Student: One lysine stands out at this site, a charged side chain amid valines and leucines. The target is an S-protein homolog from Linum tenue, possibly a single domain of it: MFLACIVIMNDVVKADSRDGIFPTKKMVMIGNALGGNVQLKAHCKSRDDDLGVRVLGPGQEFHFKFWTSMLFTTVFYCSFEWLGSGGLHWYDVYDDNRDF

The starting binder is this nanobody: QVQLQESGGGLVQPGGSLRLSCAASGLISRIVAMSWYRQAPGKERELVATTLVNSDNPQYADSVKGRFTISRDNAKNTVSLQMNSLKPEDTAVYYCNLVAEYGDYNREYWGQGTQVTVSS

Structure prediction before any mutation:
């Protein structure tokens, strides 16, 4: 089932134009791809940060940015909930080992 | 600091009505969304009704559509759930949920819950 559109990309950084090796800034975008005019409630966290709750109307989106760990240990995970979901659905929306 | 107080629960016969209310105190930031959840014994908490404050499009679980109505009283800073044609399967603890602005993100607040029991 496709609940949300999740896009991970490198962000344009102003500190150093010699890209990508250290440090790398990432952006995660999460959009409500549910049909039926259904709201999507998302709550995203990492080990060190709680990004709070977002409630997205149909087609709405939000994003967050972060600098990756030099040890490749950064993970962000989110719970998702909507009418009829039967509870919270958890996904790792970014994982250094998978997405760097 | 922010506290949600539900009221209006109780025991009612099938076919009856109840009106739940949820009053928020200590909230100084803009409310973004208001919802009612319920949890029956041995079941997971489920979303029953929700609305975005900036949208006139309240949404309901299929099991309650046409029987329940969520509303807001801006003057009293309260959210309500009118429950009509109640059925035994509506028996649960009902929780008020508010989402409000908190910096660049939002913060979620939960009430303590109010019991609704529908039995003959």
């Amino acid at each position: 089932m496709f609940l949300a559109c999740i896009v991970i990309m490198n962000d344009v950084v102003k500190a150093d134009s010699r890209d990508g090796i250290f440090p790398t800034k990432k952006m995660v975008m999460i959009g409500n791809a549910l049909g039926g005019n259904v709201q999507l409630k998302a709550h995203c966290k990492s080990r060190d940060d709680d990004l709070g709750v977002r409630v997205l109307g149909p087609g709405q989106e939000f994003h967050f940015k972060f600098w990756t760990s030099m040890l490749f240990t950064t993970v962000f995970y989110c719970s998702f909930e909507w009418l009829g979901s039967g509870g919270l659905h958890w996904y790792d929306v970014y994982d250094d080992n998978r997405d760097f | 600091q922010v506290q949600l107080q539900e009221s209006g629960g109780g025991l009612v016969q099938p076919g009856g009505s109840l009106r739940l209310s949820c009053a928020a105190s200590g909230l100084i930031s803009r409310i973004v969304a208001m919802s009612w959840y319920r949890q029956a014994p041995g079941k997971e908490r489920e979303l029953v009704a929700t609305t975005l404050v900036n949208s006139d499009n309240p949404q309901y679980a299929d099991s309650v559509k046409g029987r329940f109505t969520i509303s807001r009283d801006n003057a009293k800073n309260t959210v309500s759930l009118q429950m009509n044609s109640l059925k035994p399967e509506d028996t649960a603890v009902y929780y008020c949920n508010l989402v409000a602005e908190y910096g660049d993100y939002n913060r979620e607040y939960w009430g303590q819950g109010t019991q609704v029991t529908v039995s003959s």

How do they meet?

Tutor: With each chain numbered sequentially, that lysine is target K41. It hydrogen bonds to binder Y37 and N97 and forms a salt bridge with binder E108. The nanobody's CDR2 loop lies by target Q39 and V55, while CDR3 follows the strand around target V53. All structures and binding effects here come from computation, not measurement.

Student: Binder T51 in CDR2 grazes target Q39, and E108 in CDR3 touches target K41 and V53. Suppose T51->R and E108->D are introduced. What happens to binding?

Tutor: It is predicted to improve, so both carry forward. D108 keeps the salt bridge and packing, and R51 stays peripheral, leaving the gain unexplained.

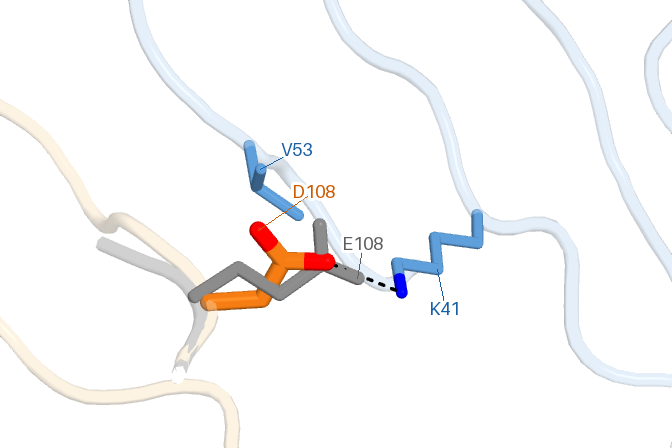
E108->D beside target K41 and V53, with the old side chain gray, the new orange and target residues blue. Each close-up shows one of several predicted models, with close polar atoms joined by dashes; only those that persist from model to model count as bonds in the text.

Student: In CDR3, V99 rests against target V53 and V55, and N106 hydrogen bonds to V53's backbone. Does V99->T with N106->H bind more tightly or more loosely than the best design so far?

Tutor: More loosely, by prediction. H106 keeps the backbone pairing and adds contacts along that strand, but T99 loses target V53. A hydroxyl may suit those valines poorly, though neither replacement is isolated.

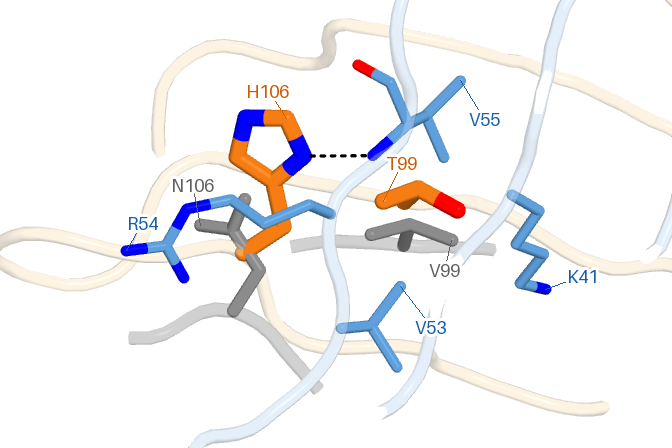
V99->T and N106->H near target K41, V53, R54 and V55.

Student: In CDR2, T50 hydrogen bonds to target Q39, and Q59 to the backbone of target N37 and Q39. Does binding survive T50->S and Q59->I intact?

Tutor: No, predicted binding weakens greatly, and no reliable pose emerges. Isoleucine cannot make glutamine's side-chain hydrogen bonds, which may contribute.

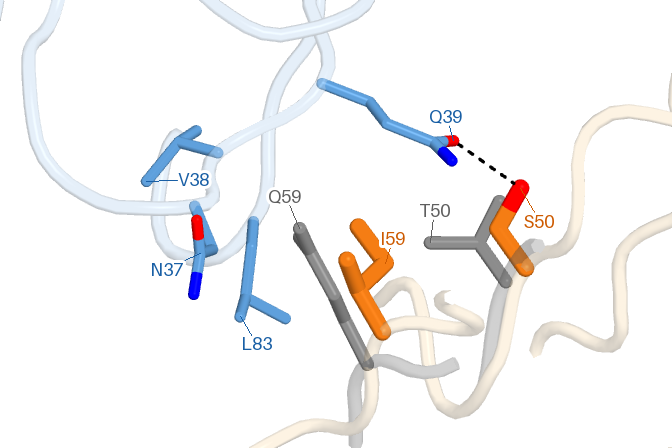
T50->S and Q59->I near target N37, V38, Q39 and L83.

Student: Binder R51 skims target Q39, and V99 meets target V53 and V55. True or false: R51->T with V99->W favors binding.

Tutor: False; the prediction strongly disfavors it, and the pose is uncertain. Tryptophan may crowd the valines, though the variant also undoes part of the earlier winning pair.

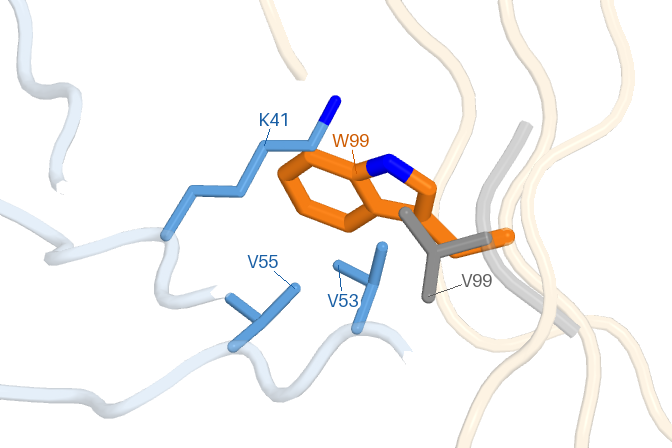
V99->W near target K41, V53 and V55.

Student: N57 in CDR2 brushes target N37 and Q39, while binder N106 pairs with target V53. What if N57->T and N106->W go in?

Tutor: Binding is expected to weaken. W106 keeps the pairing and leans on target R54 and V55, while T57 has no lasting contact. Perhaps the added packing cannot make up for the asparagines' polar interactions.

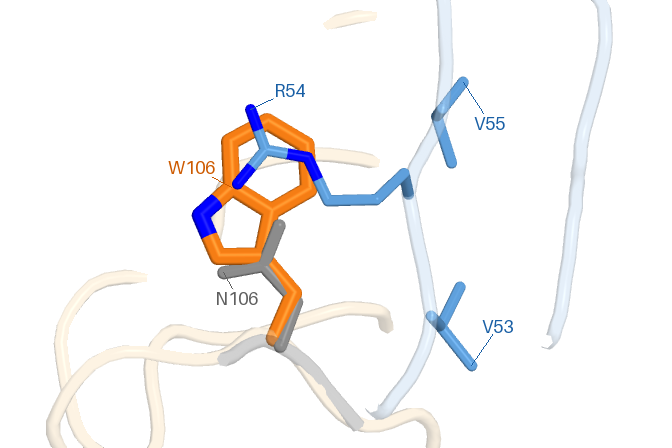
N106->W beside target V53, R54 and V55.

Student: Binder T50 hydrogen bonds to target Q39, and S55, also in CDR2, has no regular partner. Is binding tighter or looser with T50->L and S55->N?

Tutor: Tighter, as modelled, and both stay. L50 reaches target Q39, V55 and L83, while N55 grazes Q39. Binder S35 gains a hydrogen bond to target K41, and framework L47 adds packing against target E81 and W82. Better nonpolar coverage plausibly outweighs the losses, which include D108's salt bridge and V99's contact with target V55.

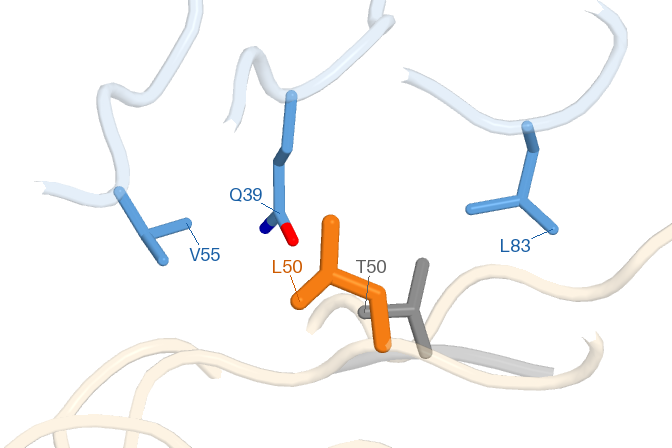
T50->L among target Q39, V55 and L83.

Student: With L50 on that patch, binder N57 now hydrogen bonds to target N37 and Q39. Does binding withstand L50->Y and N57->L?

Tutor: No, it falls sharply in the prediction. Y50 misses target L83, L57 loses steady contact, and binder S35 releases target K41, although D108's salt bridge returns. An awkward ring and missing hydrogen bonds could both matter.

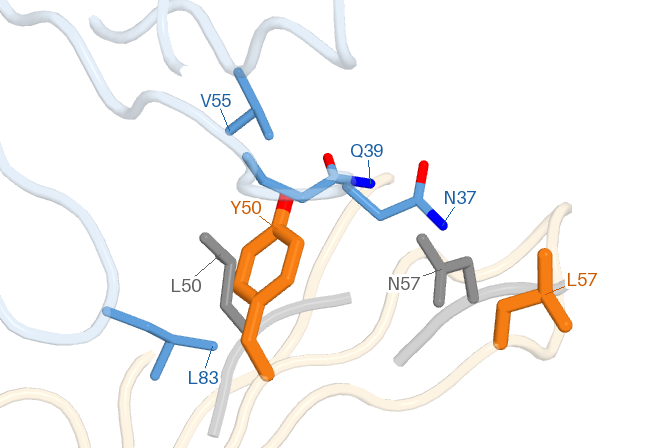
L50->Y and N57->L near target N37, Q39, V55 and L83.

Student: Binder L52 lies against target Q39 and V55, and N97 hydrogen bonds to target K41. True or false: L52->F with N97->W helps.

Tutor: False; computed binding is far worse, without a dependable pose. Either ring may be too bulky, and tryptophan lacks an oxygen to accept the lysine's hydrogen bond.

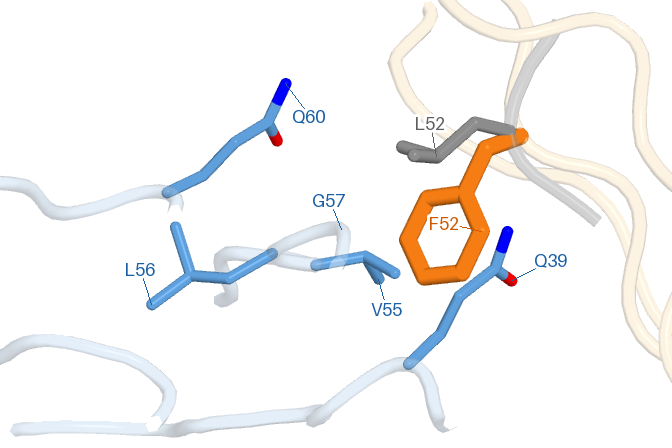
L52->F, laid onto the earlier pose, near target Q39, V55 and L56.

Student: Binder N106 bonds to target V53's backbone, and D108 rests against that valine. Suppose they become N106->D and D108->V?

Tutor: Expect much weaker binding, with no trustworthy pose. Unlike asparagine, aspartate cannot donate a side-chain hydrogen bond, and valine removes a negative charge near target K41. Either might be responsible.

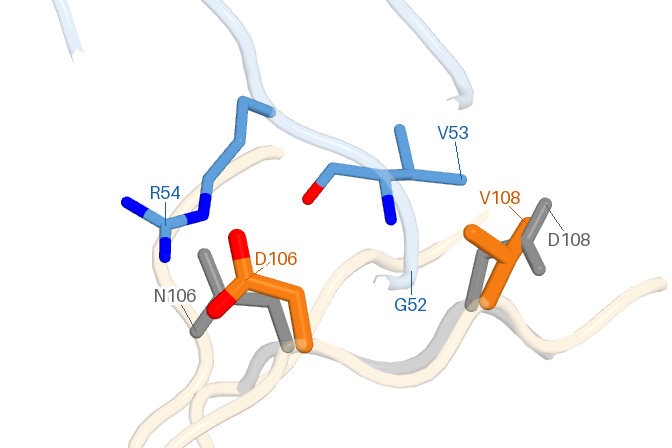
N106->D and D108->V, laid onto the earlier pose, beside target G52, V53 and R54.

Student: Binder L50 covers target Q39, V55 and L83, and D108 touches target V53. Do L50->G and D108->S tighten or loosen binding?

Tutor: They loosen predicted binding greatly, leaving the placement unclear. Glycine probably leaves the nonpolar patch uncovered, though serine may share the blame.

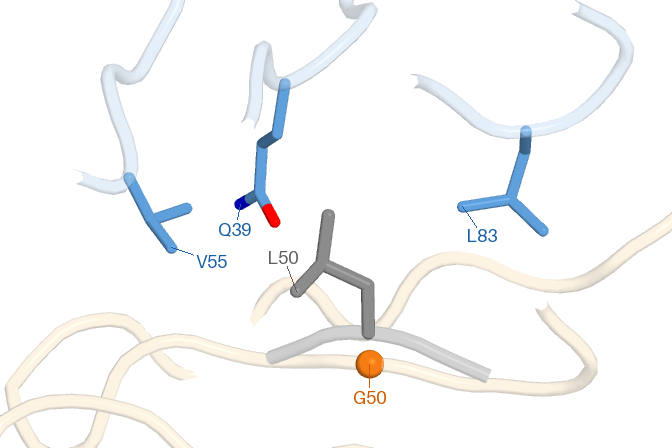
L50->G, laid onto the earlier pose, near target Q39, V55 and L83.

Student: A33 in CDR1 shares target V55 with binder L50. Does binding hold up under A33->T and L50->M?

Tutor: No, it is predicted to weaken. T33 still meets target V55, but M50 retains only target Q39, and binder L52 loses V55. The larger threonine or the flexible methionine may disturb this cluster.

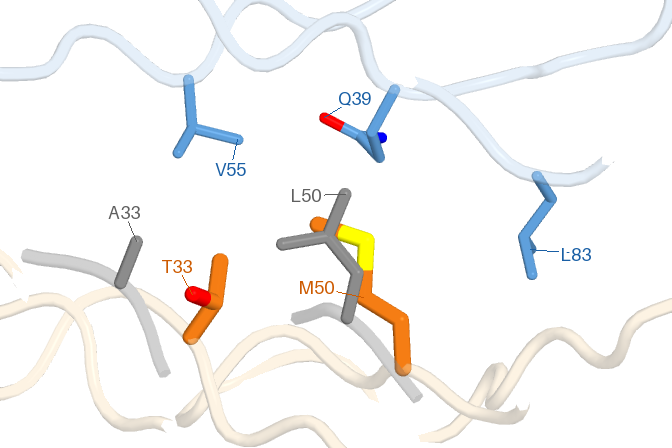
A33->T and L50->M near target Q39, V55 and L83.

Student: Binder Q59 bonds to the backbone of target N37 and Q39, while Y105 in CDR3 leans on target L51. True or false: Q59->T with Y105->W improves binding.

Tutor: False; the predicted loss is large. W105 spreads over target C44, L51 through R54, F62 and F64, but T59 keeps only target L83. Threonine is probably too short for glutamine's hydrogen bonds, and a broader footprint need not mean a better fit.

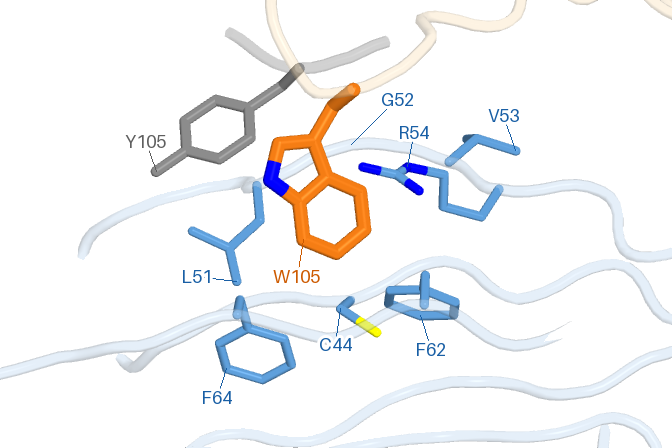
Y105->W among target C44, L51, R54, F62 and F64.

Student: Binder L50 spans target Q39, V55 and L83, and V99 touches target V53. What happens with L50->M and V99->A?

Tutor: Modelled binding weakens. Both positions keep their partners, and binder N106 even gains backbone bonds to target L51 and G52, so the contacts offer no clear explanation.

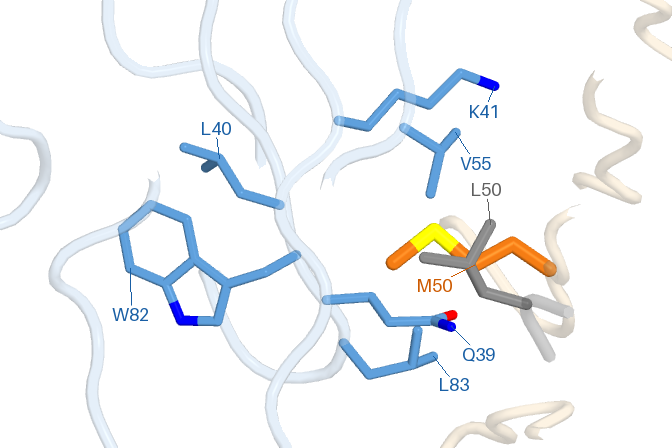
L50->M near target Q39, K41, V55, W82 and L83.

Student: Binder L52 meets target Q39 and V55, and Q59 holds the target loop from N37 to Q39. Is the L52->R, Q59->I variant tighter or looser?

Tutor: Far looser by prediction, with no convincing pose. Every variant replacing Q59 fares badly, suggesting that its amide matters, though a charge beside target V55 could also hurt.

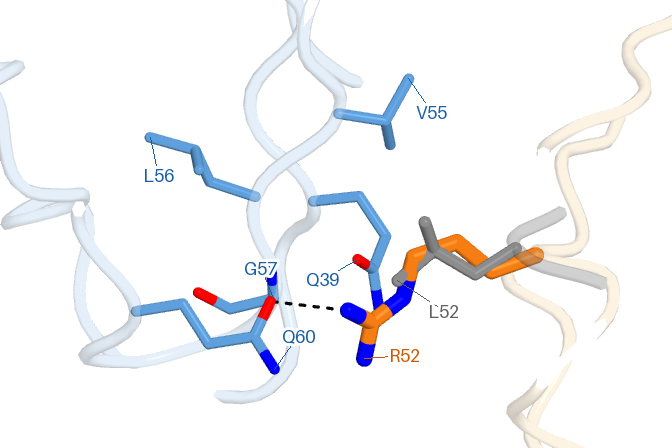
L52->R near target Q39, V55, L56 and G57.

Student: Again binder L52 sits on target Q39 and V55, and N106 bonds to target V53's backbone. Does binding survive L52->I and N106->H?

Tutor: Yes, and it is predicted to improve, making this the best design so far. I52 keeps both partners, while H106 pairs backbone to backbone with target V53 and lies against R54. Either may refine the fit. Histidine's presence here also hints that V99->T is the liability in the earlier pairing, although the surrounding design differs.

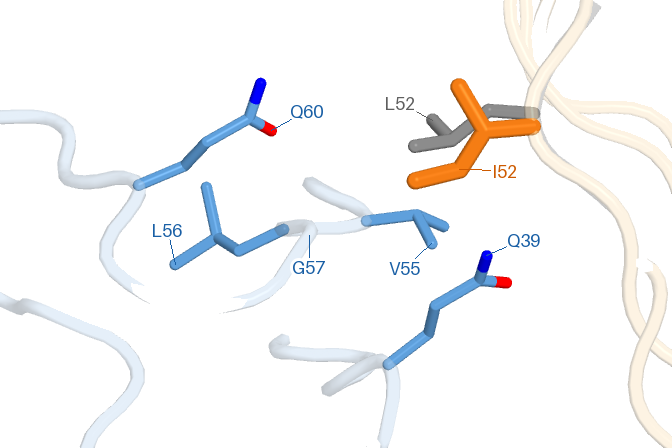
L52->I near target Q39, V55, L56 and G57.

Student: Binder N57 hydrogen bonds to target N37 and Q39, and D108 contacts target V53. True or false: N57->R with D108->S favors binding.

Tutor: False; computed binding drops steeply, and the pose is unresolved. Arginine may be too long to fit against that loop, or losing the acid may be costly.

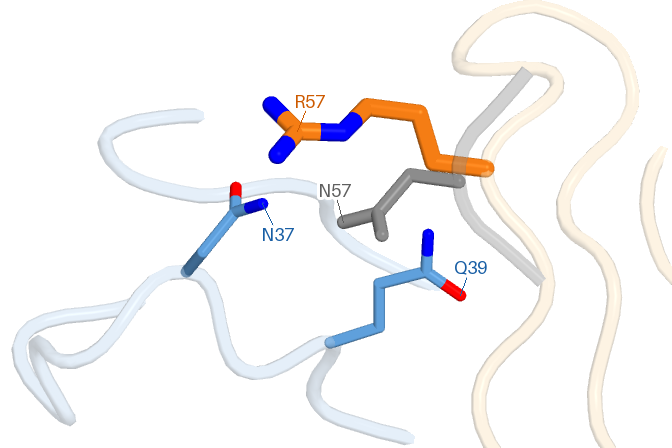
N57->R, laid onto the earlier pose, beside target N37 and Q39.

Student: Binder L50 now touches target V55 and L83, and Y105 touches target L51. Suppose L50->P and Y105->N are introduced?

Tutor: Binding is expected to weaken severely, with no credible pose. Proline may distort the binder's backbone, while asparagine offers target L51 little nonpolar surface.

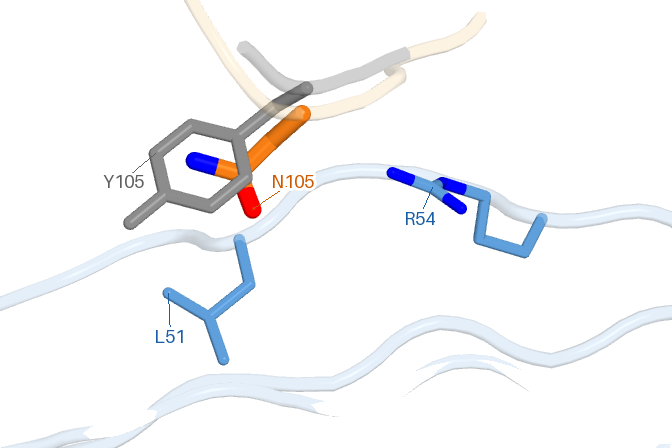
Y105->N, laid onto the earlier pose, near target L51 and R54.

Student: Which design comes out best overall?

Tutor: The one carrying T50->L, T51->R, L52->I, S55->N, N106->H and E108->D. It is predicted to bind far better than the start, with a confidently modelled interface: QVQLQESGGGLVQPGGSLRLSCAASGLISRIVAMSWYRQAPGKERELVALRIVNNDNPQYADSVKGRFTISRDNAKNTVSLQMNSLKPEDTAVYYCNLVAEYGDYHRDYWGQGTQVTVSS

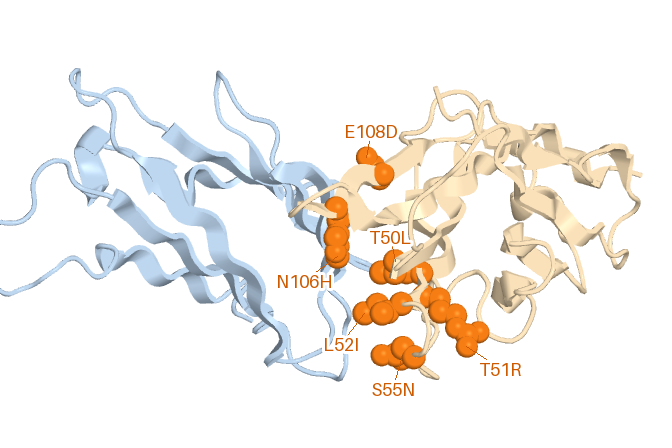
The final complex, with the target pale blue, the binder pale orange and side chains that differ from the start as orange spheres.

Student: What does this target want from a binder?

Tutor: The predictions favor compact nonpolar side chains over the target's valines and leucines. Binder A33, L50 and I52 cover target V55, binder L47 and L50 meet target L83, and binder V99 meets target V53.

Around that core, they favor polar groups of the right reach. Binder N57 and Q59 hydrogen bond to the target's N37 to Q39 loop, while binder S35, Y37 and N97 surround target K41. Along the target strand, binder Y105 rests on L51, and binder D104 and H106 use their backbones to bond with R54 and V53 respectively. Aspartate is favored at binder 108, although its salt bridge appears dispensable.

They disfavor variants with large aromatics at binder 50, 52, 97 or 99, with glycine, proline or methionine at 50, or without N57, Q59, V99, Y105 or the acid at 108. Because the replacements come in pairs, each preference is an inference, but together they point to snug aliphatic packing with the surrounding hydrogen bonds preserved.